Client: One arginine, in a loop of uroporphyrin-III C-methyltransferase from Bacillales, is surrounded by side chains of my 68-residue minibinder.

The target is: MVIQLKRIYEETEEKEGRRVLVDGVWPRGIAKDKAKVDEWARDVAPSKQLRQWFSHDPEKFDEFKEKYKQELEQNTEQAEALDQLKQTVREQNKQVTLVFAAKEETYNHARVLKEILDRQPKDS

The starting binder is: SQEEAEEEAFDDELLEFLAEQGPRSAAEYRAAIRLHYGGVFDDLPDEALREDFRIFQRVMRRWMRRRQ

Here is the predicted structure of the unmutated complex.
């Protein structure tokens, strides 16, 4: 099973598993009752300051990834949210879709989260 | 409820910003959203943005009444 990434504005499909929104703000243009989001992990998202600095600039992505991982290690609320997300992924046997709003589907924080989640140890 | 679902899409920081900006059209709303979030939502279809603006107007009215 593979953790999927999907833009929230794309049509939902049956094989997405648990749909977890990983943005820190609610995406514009979609109502919560229509988004089919099973969980909003808002605290796992990059800080407002980091998000604004990054602005999904591909040239900044390597630096963004390092800064975001540092936030996830050092900020208590983000660390706890990441731990919860890791647990969800294990409980769902990787049948999870990380949902995000950004038009940039490659150079975004959901990609960083997928890399982190793909590397976690199996249940121990 | 539908009202609760609409309100959950608008956190207090966004509502305070939008109250300060005072958008009176979908175009002004798009500009305010761009100022607040950067270009993250620039590719939204105009129809989706117009609907978000209508929801914003309902949410803002309820939010302002609760503050009175």
């Amino acid at each position: 099973m593979v953790i999927q990434l999907k833009r929230i504005y794309e049509e939902t499909e049956e094989k997405e598993g648990r749909r977890v929104l990983v943005d820190g703000v609610w995406p514009r243009g979609i109502a919560k009752d229509k988004a089919k989001v099973d969980e909003w992990a808002r605290d796992v998202a990059p800080s407002k300051q980091l998000r604004q600095w990054f602005s999904h600039d591909p040239e900044k992505f390597d630096e963004f990834k390092e800064k975001y991982k540092q936030e996830l290690e050092q900020n208590t609320e983000q660390a706890e949210a990441l731990d919860q997300l890791k647990q969800t992924v294990r409980e769902q046997n990787k049948q999870v879709t990380l949902v995000f709003a950004a038009k940039e589907e490659t150079y975004n924080h959901a990609r960083v989260l997928k890399e982190i989640l793909d590397r976690q140890p199996k249940d121990s | 409820s539908q009202e609760e679902a609409e309100e959950e899409a608008f956190d207090d920081e966004l509502l305070e910003f939008l109250a300060e900006q005072g958008p009176r059209s979908a175009a002004e709303y798009r500009a305010a959203i761009r100022l607040h979030y950067g270009g993250v939502f620039d590719d939204l279809p105009d129809e989706a943005l117009r609907e978000d603006f209508r929801i914003f107007q309902r949410v803002m009215r309820r939010w302002m009444r609760r503050r009175q």

Consultant: That is target R28, which pairs with binder D52 and lies against binder F10, I33, Y37, F41 and L44. All structures and binding changes here are computed, with no measurement to confirm them. Each mutant is compared with the reference, the best design so far.

Client: What does H to Q at position 36 do? In helix 3, the histidine grazes target K48 and Q52.

Consultant: Predicted binding is about the same, so the start remains the reference. Glutamine brushes those residues and target R51, suggesting that neither side chain contributes much.

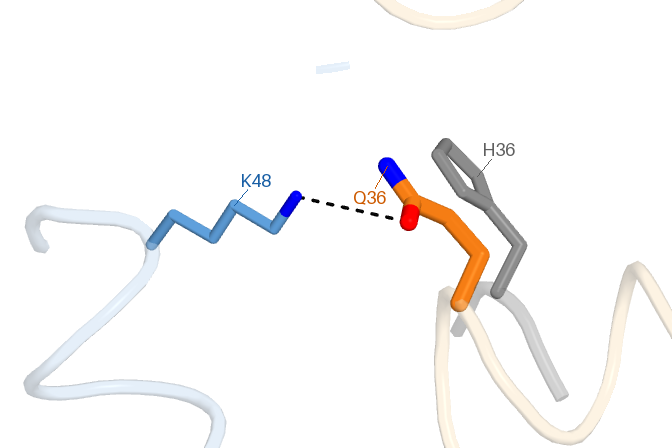
H to Q at position 36 is shown near target K48, with the old side chain gray, the new one orange and the target blue. In every panel, a dashed line is a polar contact in that particular model; the description keeps to bonds found in a majority of the models.

Client: And Y to E at position 29, in the same helix? The tyrosine only skims target R28.

Consultant: That mutant is predicted to bind far worse. It has no reliable bound pose, and so slight a contact does not explain the loss. Perhaps the ring supports the binder's own fold.

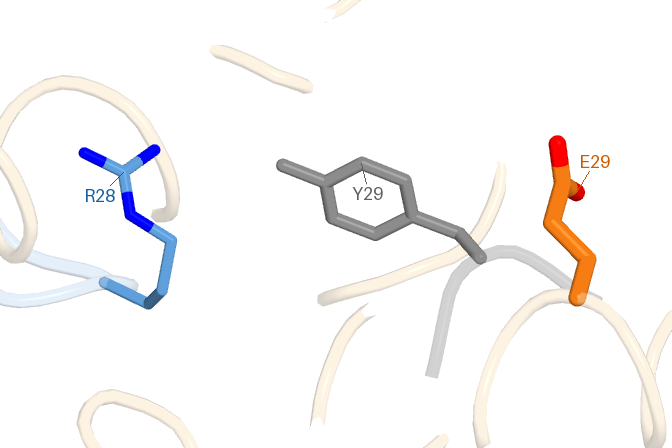
Y to E at position 29 is overlaid on the reference pose beside target R28.

Client: Binder L44, in a loop, rests against target Y9 and R28. What about L to M at position 44?

Consultant: It is expected to reduce affinity, so leucine stays. Methionine touches target R28 and G29 but leaves Y9. Binder A48 gains packing with target G29, while binder E8 and Y37 lose theirs with target K32 and V25, respectively. The longer chain may shift how the binder sits.

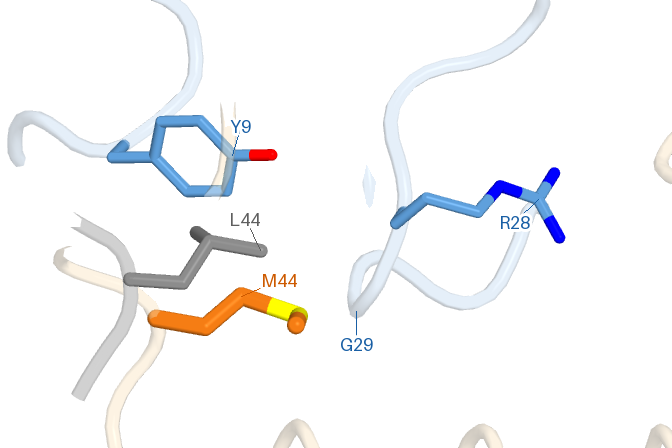
L to M at position 44 appears with target Y9, R28 and G29.

Client: In that loop, F41 lies against target P27 and R28. How does F to Y at position 41 fare?

Consultant: It is predicted to bind far more tightly and becomes the reference. Tyrosine keeps those contacts, reaches target Y9 and hydrogen-bonds to the R28 backbone. Binder L14 now meets R28, while L44 lets go of it. The hydroxyl probably improves the fit without sacrificing the ring's packing.

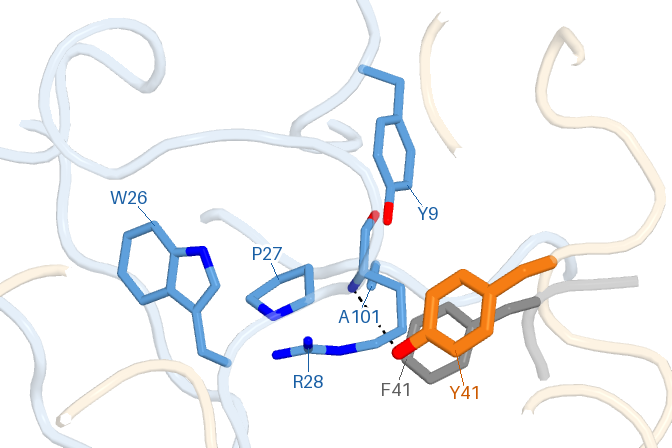
F to Y at position 41 is shown among target Y9, W26, P27, R28 and A101.

Client: Nearby, binder D43 forms a salt bridge with target R7 and leans on K103. What about D to Y at position 43?

Consultant: The substitution is computed to be strongly unfavorable. No dependable pose emerges, plausibly because a bulky neutral ring cannot replace a carboxylate between basic residues.

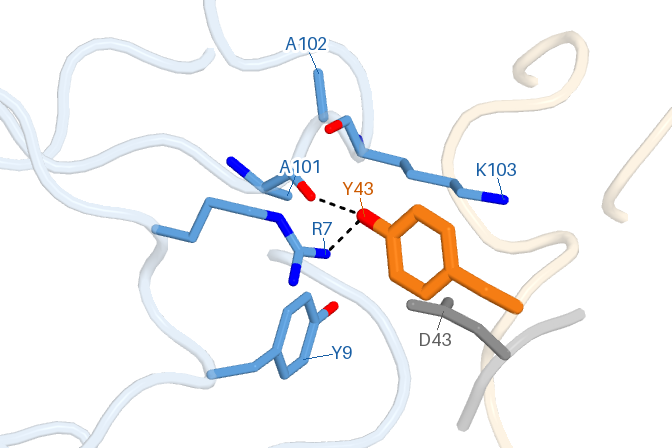
D to Y at position 43 is drawn with target R7, Y9, A101, A102 and K103.

Client: Suppose E to D at position 8 comes with F to L at position 10. E8, in helix 1, pairs with target K32, and the loop residue F10 lies against target R28.

Consultant: Together they are predicted to bind far more weakly. Aspartate forms salt bridges with target K32 and R42, but leucine hardly reaches R28. Lost aromatic packing is a likely cause, though neither substitution is tested alone.

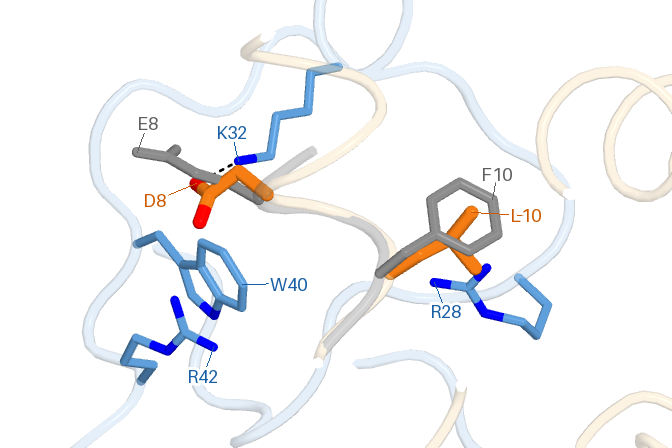
E to D at position 8 and F to L at position 10 appear with target R28, K32, W40 and R42.

Client: What of I to Y at position 33 with D to Y at position 52? I33, in helix 3, touches target R28. D52, in helix 4, sits against target R28 and G29 and pairs with the arginine's charge.

Consultant: This mutant is far inferior by the score and cannot be placed with confidence. Crowding around R28 or the missing charge could be responsible, and the pair does not separate them.

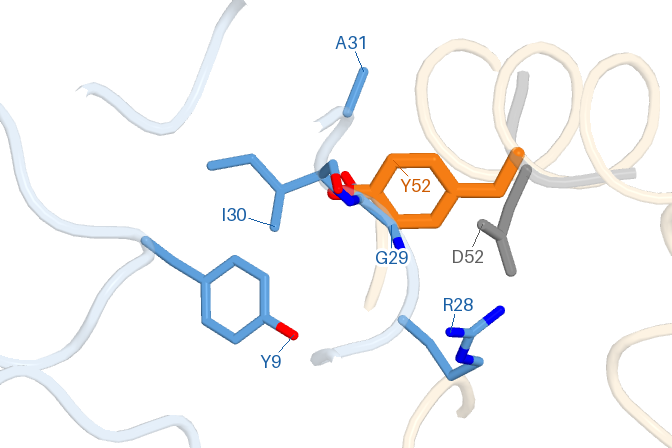
D to Y at position 52 is overlaid on the reference pose near target Y9, R28, G29, I30 and A31.

Client: How about D to K at position 43, replacing the aspartate beside target R7 and K103?

Consultant: It is expected to reduce affinity greatly, and no trustworthy pose results. Lysine would put a positive charge among positive neighbors. Taken with the tyrosine result, this suggests the acid itself matters.

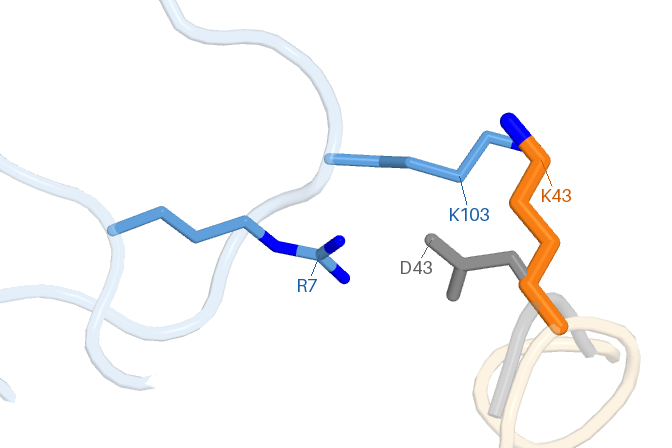
D to K at position 43 is overlaid on the reference pose with target R7 and K103.

Client: Consider A to E at position 5 with A to G at position 48. A5, in helix 1, grazes target K32, and A48, in helix 4, rests on target G29.

Consultant: Predicted affinity is essentially unchanged, and neither is kept. Glutamate only brushes K32, and glycine retains a faint contact with G29. Both positions seem tolerant, although opposing effects could cancel.

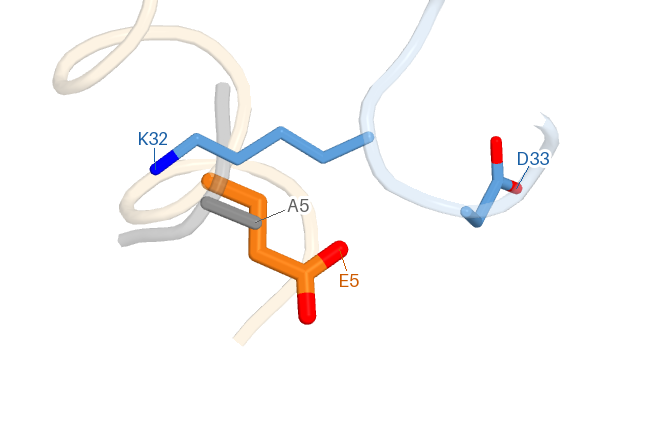
A to E at position 5 is shown beside target K32 and D33.

Client: Binder A9, in helix 1, sits against target W26, and its backbone hydrogen-bonds to R28. What does A to K at position 9 do?

Consultant: The mutant is predicted to bind worse. Lysine keeps both interactions and adds a hydrogen bond to the target I30 backbone, but binder L14 loses its packing with R28. A positive charge near target K32 may cost more than the new bond returns.

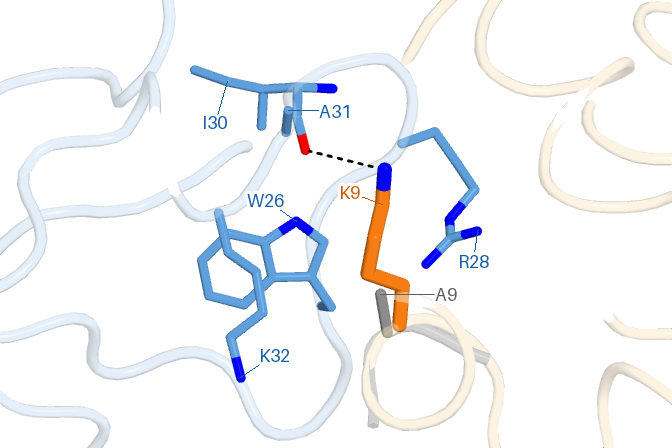
A to K at position 9 appears with target W26, R28, I30, A31 and K32.

Client: And D to Q at position 52, where the aspartate pairs with target R28?

Consultant: Much weaker binding is predicted, with no convincing pose. Glutamine can form hydrogen bonds but is neutral and longer, so polarity alone appears insufficient here.

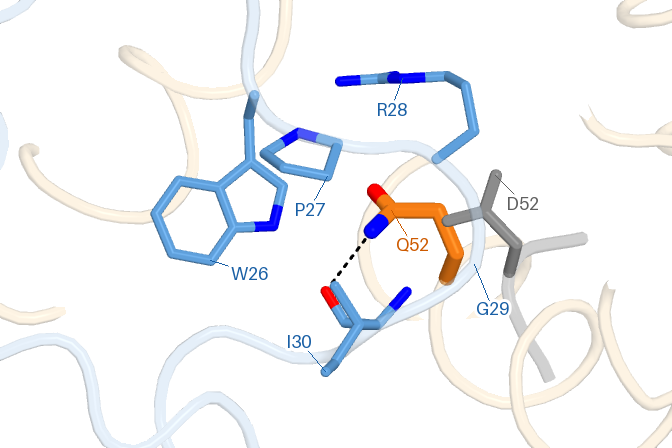
D to Q at position 52 is drawn with target W26, P27, R28, G29 and I30.

Client: What about D to I at position 11? This loop aspartate pairs with target R42 in the start, but in the reference it merely skims V25.

Consultant: It is computed to be about neutral, so aspartate stays. Isoleucine also just skims V25, apparently too loosely for its hydrophobic surface to count.

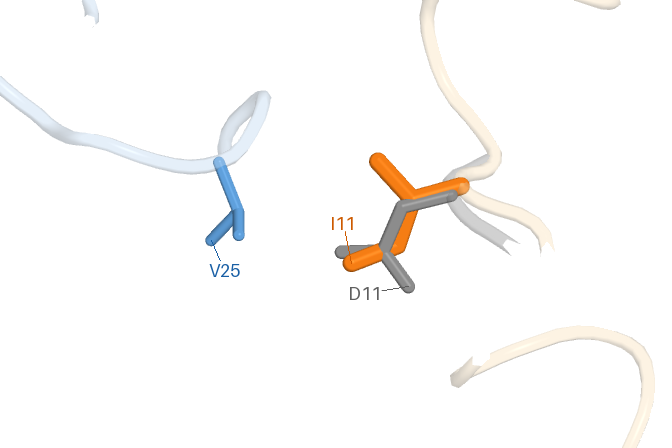
D to I at position 11 is shown near target V25.

Client: How does A to G at position 9 compare, given the alanine's contact with target W26?

Consultant: It is predicted to bind far worse. The backbone hydrogen bond to target R28 survives, but packing against W26 disappears. The methyl group probably matters for that contact, and glycine may also loosen the helix.

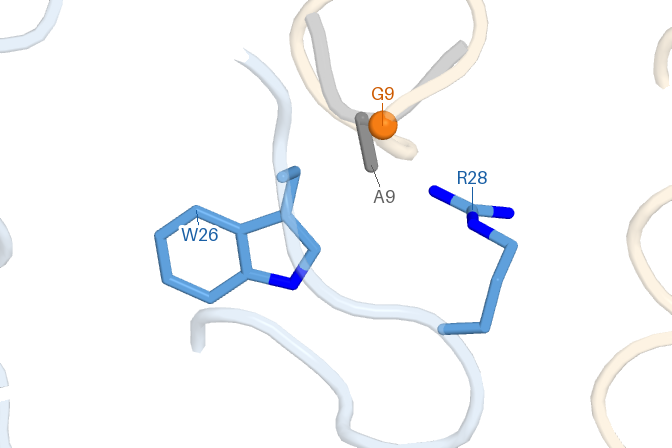
A to G at position 9 appears with target W26 and R28.

Client: What about D to Y at position 52 alone, at the contact with target R28 and G29?

Consultant: That is computed to be highly unfavorable, and the pose is uncertain. This substitution could therefore account for the earlier paired result, leaving the effect at position 33 unknown. As with glutamine, losing the salt bridge is the likely problem.

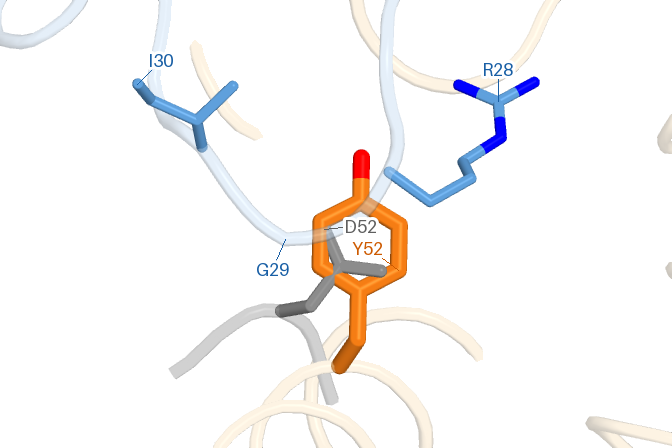
D to Y at position 52 is shown with target R28, G29 and I30.

Client: In the reference, binder L44 rests on target Y9. What does L to V at position 44 give?

Consultant: It is expected to enhance affinity and is carried forward. Valine keeps the Y9 contact, while binder Y41 loses its hydrogen bond to the R28 backbone, so the contacts do not explain the gain. A compact side chain may fit this loop better than leucine or methionine, and that hydrogen bond seems dispensable here.

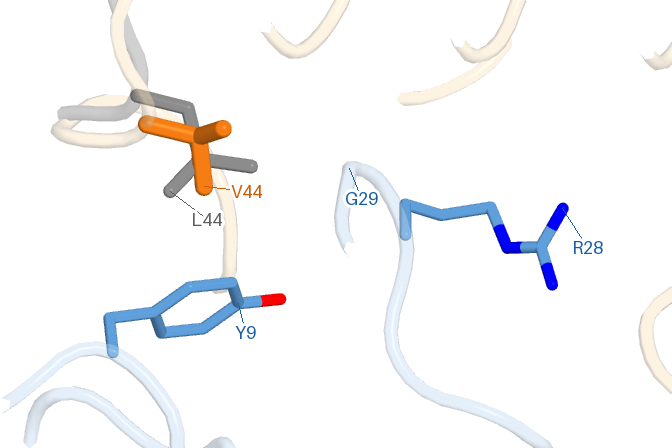
L to V at position 44 is drawn with target Y9, R28 and G29.

Client: What about E to D at position 7 with A to M at position 9? In helix 1, E7 has no lasting target contact, while A9 touches target W26 and bonds through its backbone to R28.

Consultant: The pair is predicted to bind better and becomes the reference. Methionine keeps alanine's interactions and extends to target A31 and K32, and binder D52 gains a hydrogen bond to the target G29 backbone. D7 has no persistent contact either. Broader packing without lysine's charge is a plausible reason, but no mutant isolates the methionine.

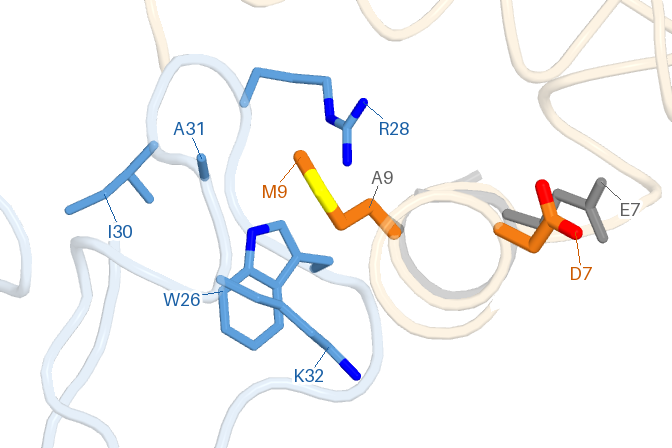
A to M at position 9 and E to D at position 7 appear with target W26, R28, I30, A31 and K32.

Client: Which design ranks highest overall?

Consultant: The one carrying D7, M9, Y41 and V44. It is predicted to bind far better than the start, with a confidently modelled interface.

Its sequence is: SQEEAEDEMFDDELLEFLAEQGPRSAAEYRAAIRLHYGGVYDDVPDEALREDFRIFQRVMRRWMRRRQ

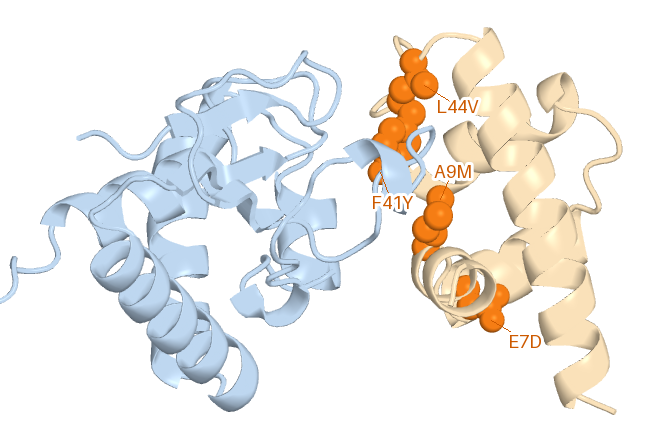
The whole final complex shows the target in pale blue and the binder in pale orange, with side chains that differ from the start as orange spheres.

Client: So what does this target want from a binder?

Consultant: The predictions favor enclosing target R28 with aromatic and aliphatic side chains, here binder F10, L14, I33, Y37 and Y41, while aspartates at positions 52 and 43 pair with target R28 and R7, respectively. They prefer tyrosine at position 41 and compact valine at 44, both against target Y9. At position 9 they favor an uncharged side chain that covers target W26, with methionine in the best design. Positions 11 and 36 look tolerant, as perhaps do 5 and 48. The predictions argue against replacing either key aspartate, against glycine or lysine at 9, methionine at 44 and glutamate at 29, and probably against giving up the ring at 10.